The target is [ribosomal protein bS18]-alanine N-acetyltransferase from Clostridia.

Target sequence: MKYRLAEPADVPAIYDIETMSFKTPWSLESLQSDICSNDSAYYFVAEHDGKVVGFCGVHVILNEGHIMNVAVAPDYRGQGIGETLLRTMMAYTNLEAYTLEVRMSNRTAIRLYKRLGFTEVAIRPEYYIDEDALIMWWRKS

Starting minibinder: QNLIELKKLKKKYLKHFYNIKKITDDKKLVDEAIESLENSSLEDATELYVEYFYKIKEEGFKRDIVIQ

Predicted structure:
Amino acid sequence: MKYRLAEPADVPAIYDIETMSFKTPWSLESLQSDICSNDSAYYFVAEHDGKVVGFCGVHVILNEGHIMNVAVAPDYRGQGIGETLLRTMMAYTNLEAYTLEVRMSNRTAIRLYKRLGFTEVAIRPEYYIDEDALIMWWRKS
Amino acid sequence: QNLIELKKLKKKYLKHFYNIKKITDDKKLVDEAIESLENSSLEDATELYVEYFYKIKEEGFKRDIVIQ
């Protein structure tokens, strides 16, 4: 498994994972723009035998990383790929803090974020179409 | 040198909002952010950038993790 910065050629594979993973996926055009044309965003992929099987994205604001998405292809879930994508991104960007929103019901993801050192800070009511968001922060110690 | 750095930062902030406009449903709020930032002093630009980013973030342009 190889973990690296996303390249423009990865966009179709990232889009496939996006559409399989999210209830309201970003458009191909939006993903292409954010991956290829946003100097304040960094995207990373997990690659197995030349196949992109996971990705994550972060927007950098001052010394804060705002995690936009982390997704792993269904057949590759449960193998720690999402955790390694996030550790790779955090090591590369090396920021003072990171933050994210996660569905209150997504206990697996919340446990993963806690293993990385994120803590629960607040709730954003009705942030998702059908559910509240938990706001989590990681801070460099 | 501080003025050159502040001008570069303001330009970077504006570019970031232009990129966010492409991925958000509320383009009007992002246009408001761009206009406010364009009209700001260099000293105020960073505070306005952060303030508007957090306002735009409430629009839900983000997605959560799907590991399962």

All structures and outcomes described here come from a prediction model rather than from measurement, and real binding may differ.

Trial 1 makes the edit V50Y in the binder's third helix, and the design ranks far lower. The valine rests against target L62, whereas the tyrosine reaches to target H66 and hydrogen-bonds with E64. Other contacts shift too: binder T46 leaves L62, and binder H16 leaves target S40. The ring probably takes up too much room, disturbing the fit of both helices. The starting sequence remains the working design.

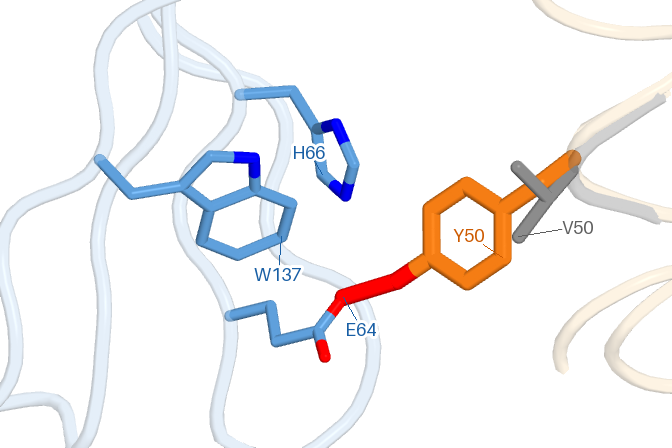
V50Y near target E64, H66 and W137, with the old binder overlaid on the new pose, the old side chain gray, the new one orange and target residues blue. Dashes in these pictures mark polar contacts in a single prediction; a bond that most other predictions lack is treated as absent in the text.

Trial 2 tries I67Y in the binder's tail, and the ranking holds steady. The isoleucine lies against target L112, while the tyrosine meets target S21 and R77. Binder Q68 takes over at L112, but binder V66 loses a backbone hydrogen bond to target V70. Gains and losses seem to cancel, and the edit is set aside.

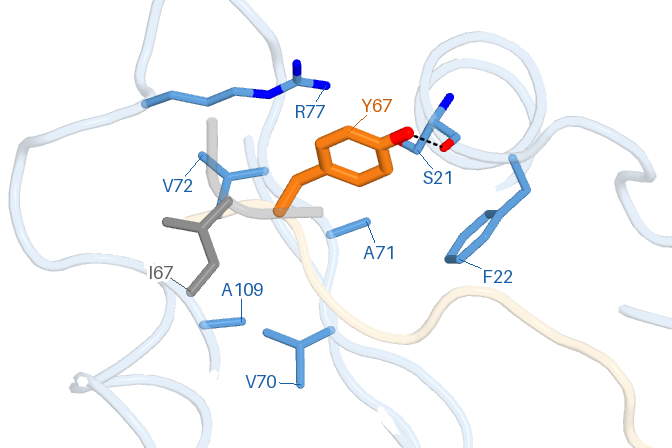
I67Y with target S21, F22, V70 and R77.

With I65K, also in the tail, trial 3 ranks about the same. The isoleucine touches target V70 and makes a backbone hydrogen bond to N106. The lysine instead lies along target M68 and hydrogen-bonds to the backbones of M68 and E101. The tail appears able to swap one foothold for another, and the working design is unchanged.

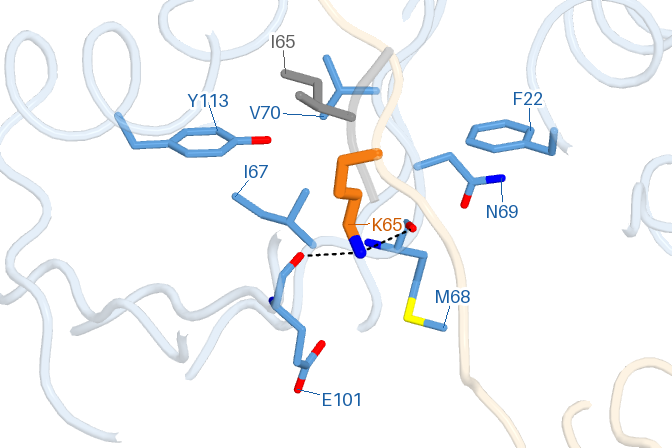
I65K with target M68, V70 and E101.

Trial 4 combines N19H in the first helix with I67Y, and computed binding goes up. Like the asparagine, the histidine touches target N38 and hydrogen-bonds to the backbone of S37. It gives up a hydrogen bond to N38 but gains one to S33 and settles against S37, while binder K22 also bonds to S33. The new tyrosine leans on target R77.

Since I67Y alone made little difference, N19H is the likelier source of the gain, although it may need its partner. A ring that can both hydrogen-bond and offer a flat face plausibly suits this serine-rich stretch. Both edits enter the working design.

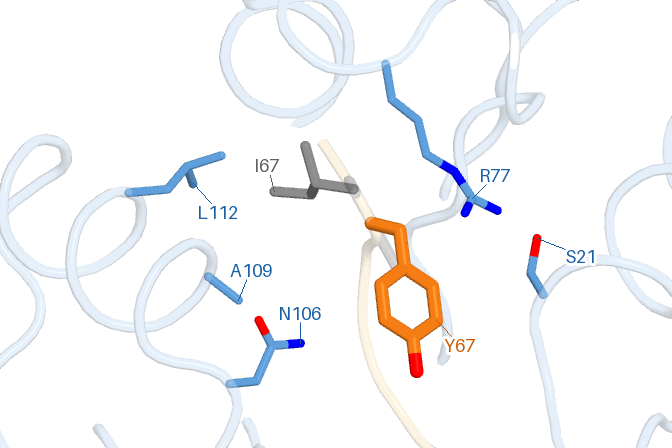
I67Y with target S21, R77 and L112.

In trial 5, the first-helix edit K15R ranks higher. Lysine and arginine both form a salt bridge with target D39, so no new partner explains the gain. Arginine's flat, charged tip may simply meet the carboxylate with better geometry. The working design now carries K15R, N19H and I67Y.

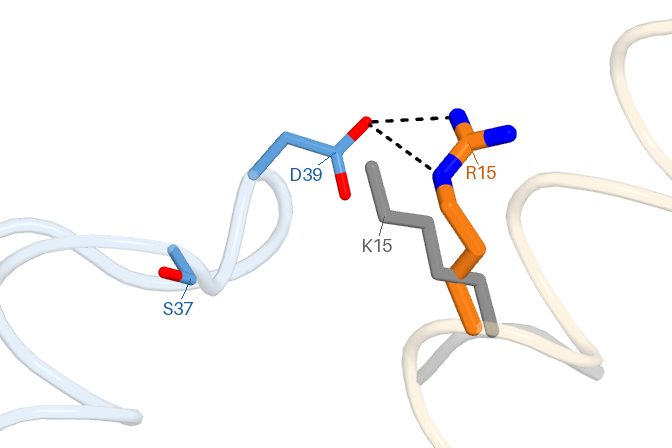
K15R beside target S37 and D39.

Trial 6 pairs F53Y in the third helix with R63T in the tail, and computed binding drops sharply. The tyrosine keeps the phenylalanine's contacts with target I61 and H66 and adds a hydrogen bond to H59. The threonine loses the arginine's salt bridge with target E18 and its contacts with F22 and W26, turning to M68, E101, Y127 and Y128. Losing that arginine could be costly, but so could putting a hydroxyl into a snug site. Neither edit is kept.

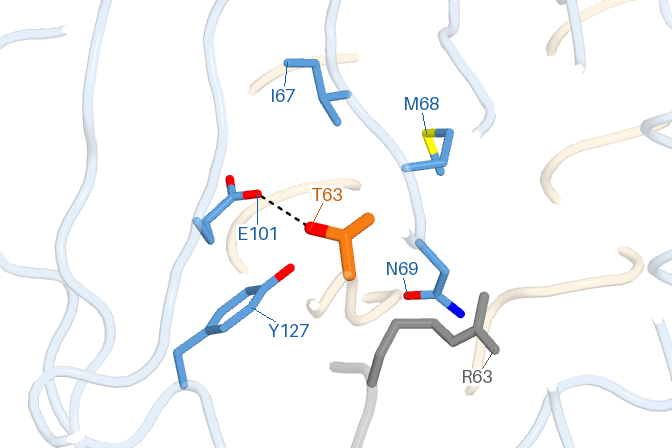
R63T with target M68, E101 and Y127, the old binder overlaid on the new pose.

Trial 7 brings two tail edits, F61I and V66I, and leaves the ranking much as it was. At binder position 61, contact with target M68 gives way to a backbone hydrogen bond with Y127. At position 66, the valine only grazes target S21, while the longer isoleucine rests on S21 and F22. The extra contact brings no evident benefit, and the pair is dropped.

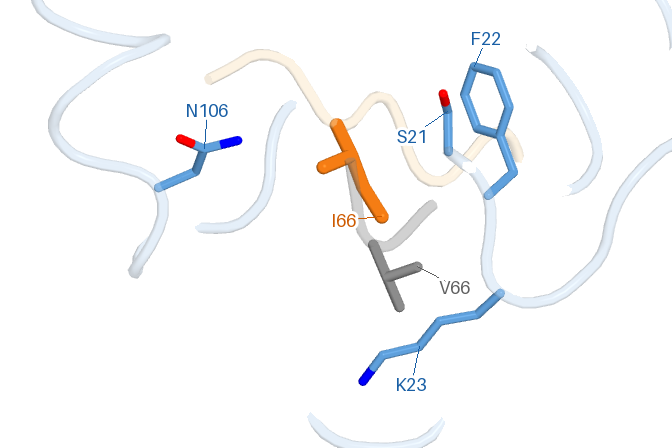
V66I with target S21 and F22, the old binder overlaid on the new pose.

F61I on its own, in trial 8, again ranks level with the working design and is not adopted. The same exchange occurs, with target M68 released and a backbone bond made to Y127. The aromatic ring at this position looks dispensable.

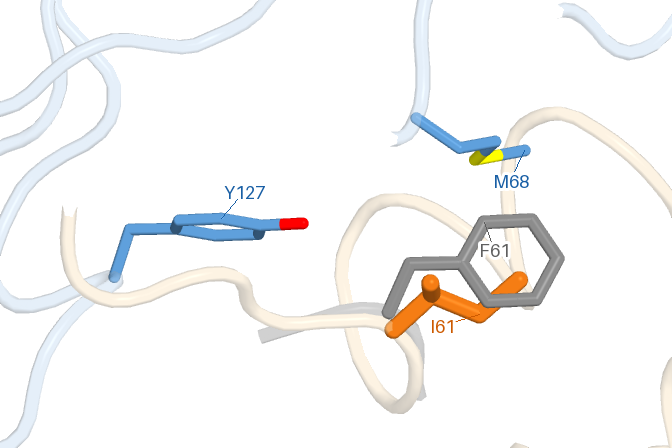
F61I with target M68 and Y127.

Trial 9 makes H16Q in the first helix, and the design ranks much worse. The histidine sits against target S40 and H59 and hydrogen-bonds to H59. Glutamine keeps that bond and adds others to N38 and S40, but no longer lies against H59. This suggests that the fit of the ring matters more than extra hydrogen bonds, which must compete with water. The histidine stays.

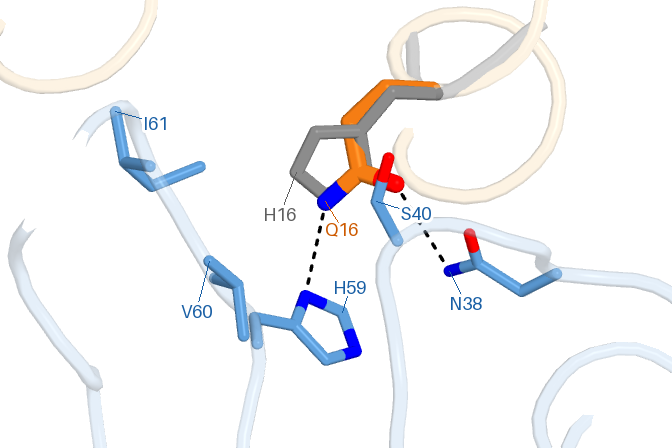
H16Q among target N38, S40 and H59.

For H16R with F53L in trial 10, the ranking falls steeply. The model cannot place this binder with confidence, so there are no reliable new contacts to read. The edits remove the binder rings that meet target S40 and H59 on one side and I61 and H66 on the other. Either loss could be responsible, and both edits are discarded.

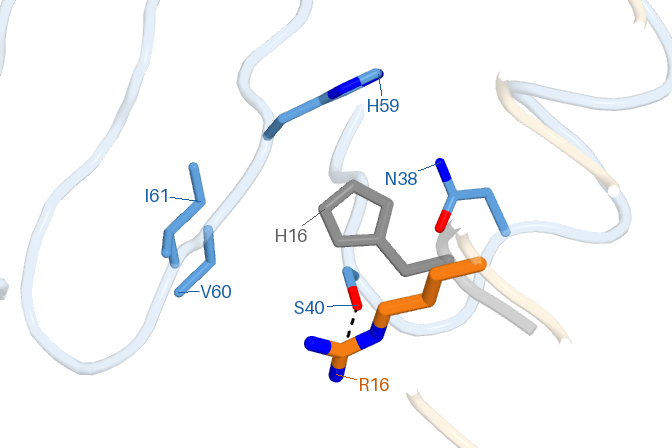
H16R with target S40, H59 and I61.

Trial 11 tests F61L in the tail, with no real change in computed binding. Leucine preserves the phenylalanine's contact with target M68, and both it and binder K62 form hydrogen bonds involving backbone at target Y127. A smaller hydrophobic side chain seems adequate without being an advance, so the working design keeps F61.

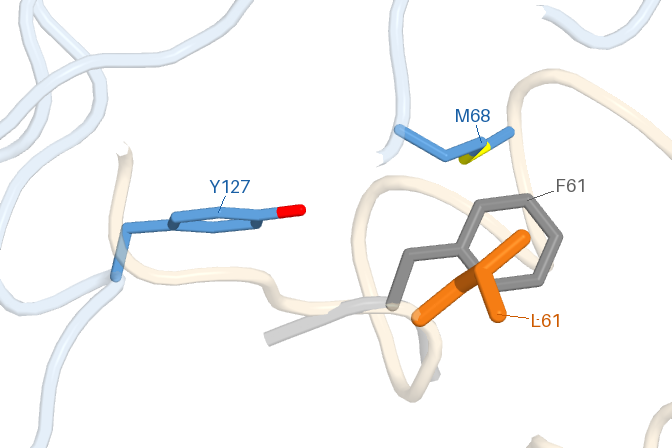
F61L with target M68 and Y127.

Trial 12 joins Y49A in the third helix to I65K, and the pair ranks lower. The tyrosine covers target I61, which alanine hardly reaches, although binder V50 now makes contact there. Position 65 only brushes the target with either side chain. I65K was neutral on the starting design, making the lost tyrosine the more likely cause. Neither edit goes forward.

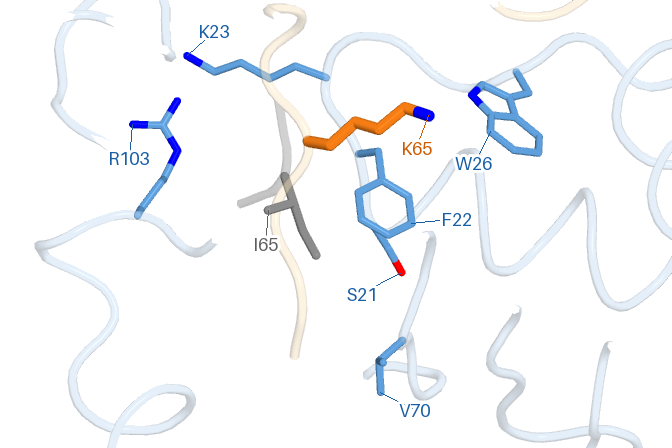
I65K near target F22 and V70.

Computed binding under E58W and R63F, the edits of trial 13, goes down. At binder position 58 in the third helix, tryptophan still touches target R124 but replaces the glutamate's salt bridge with a backbone hydrogen bond. In the tail, phenylalanine keeps target W26 and reaches M68 and Y128, but gives up F22 and the salt bridge to E18. Aromatic bulk apparently fails to make up for the lost charge pairing, though the edits' shares cannot be separated. The working design stands.

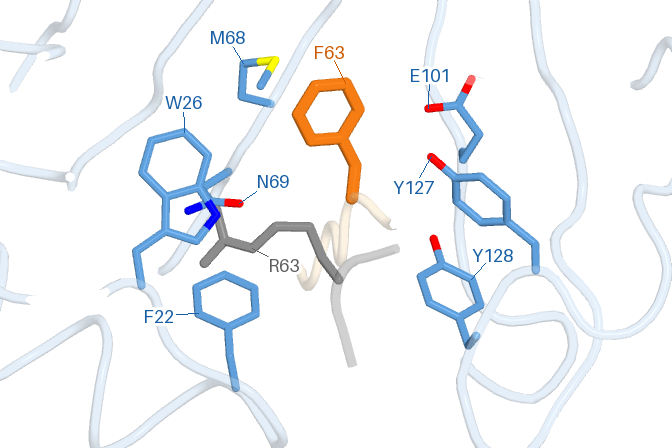
R63F with target F22, W26, M68 and Y128.

Trial 14 couples I20V in the first helix with F53L, and it ranks far worse. Once more the model finds no dependable placement for the binder. Binder I20 has only a glancing contact with target H59, whereas F53 is seated against I61 and H66. F53L is common to this trial and trial 10, which casts suspicion on it, but it is never tested alone. Both edits are left behind.

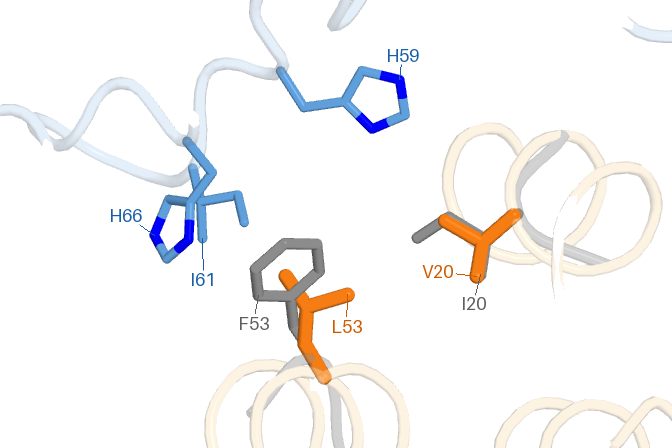
F53L and I20V with target H59, I61 and H66.

Trial 15 takes V66I by itself, and the ranking hardly moves. Where the valine skims target S21, the isoleucine now touches Y113, a different partner from those in trial 7. This part of the tail may have no strongly preferred position. The valine is retained.

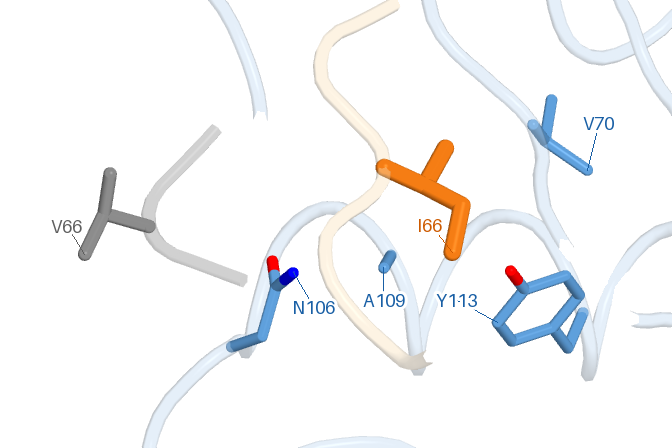
V66I with target V70 and Y113, the old binder overlaid on the new pose.

In trial 16, Y49V and I65F together send computed binding far down. Valine, like alanine before it, scarcely reaches target I61. The phenylalanine turns a marginal tail contact into a broad one with target I67, M68, N69 and E101. Either that cannot offset the missing tyrosine, or the bulky ring itself pulls the tail into a poorer arrangement. The pair is not kept.

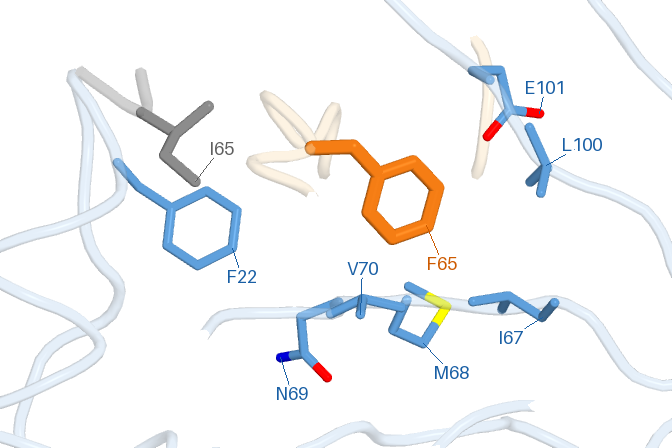
I65F with target I67, M68, N69 and E101, the old binder overlaid on the new pose.

Trial 17 makes F61M, which ranks on a par with the working design and is not carried forward. Methionine maintains the contact with target M68 and adds the backbone bond to Y127 seen with isoleucine and leucine. The position appears to tolerate hydrophobic side chains of quite different shapes.

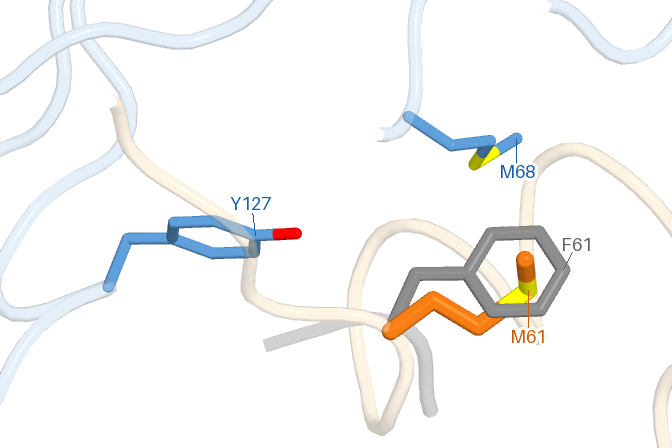
F61M with target M68 and Y127.

The best design overall is the one from trial 5, with K15R, N19H and I67Y. It ranks far higher than the start, and its interface is predicted with confidence.

Final minibinder: QNLIELKKLKKKYLRHFYHIKKITDDKKLVDEAIESLENSSLEDATELYVEYFYKIKEEGFKRDIVYQ

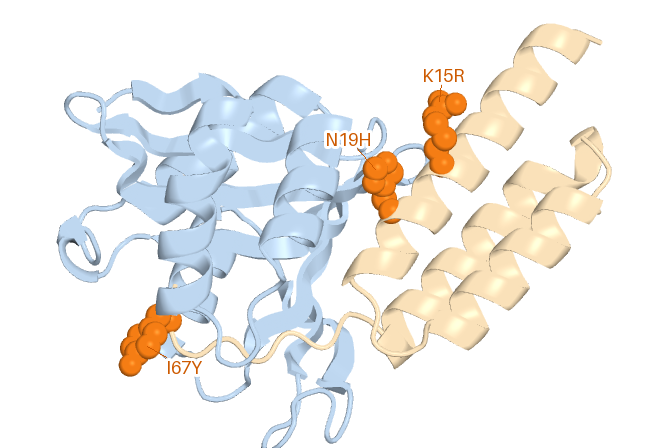
The final complex, with the target pale blue, the binder pale orange and side chains that differ from the start as orange spheres.

For this target, the predictions favor a first helix with arginine at binder position 15 facing target D39, histidine at 16 against S40 and H59, and probably histidine at 19 beside S33, S37 and N38. In the third helix they favor a compact valine at 50 against target L62. Aromatic rings at binder positions 49 and 53 appear to suit target I61 and, for 53, H66, though that evidence comes from paired edits. The same caution applies to keeping binder E58 opposite target R124 and binder R63 opposite target E18.

Tail positions 61, 66 and 67 accept the hydrophobic or aromatic swaps tried, and 65 accepts lysine, with little predicted effect. The changes to avoid are a bulky ring at 50, loss of the histidine at 16, and probably shrinking the aromatics or removing the salt bridges. New hydrogen bonds are not predicted to rescue a design that gives up a well-fitting side chain.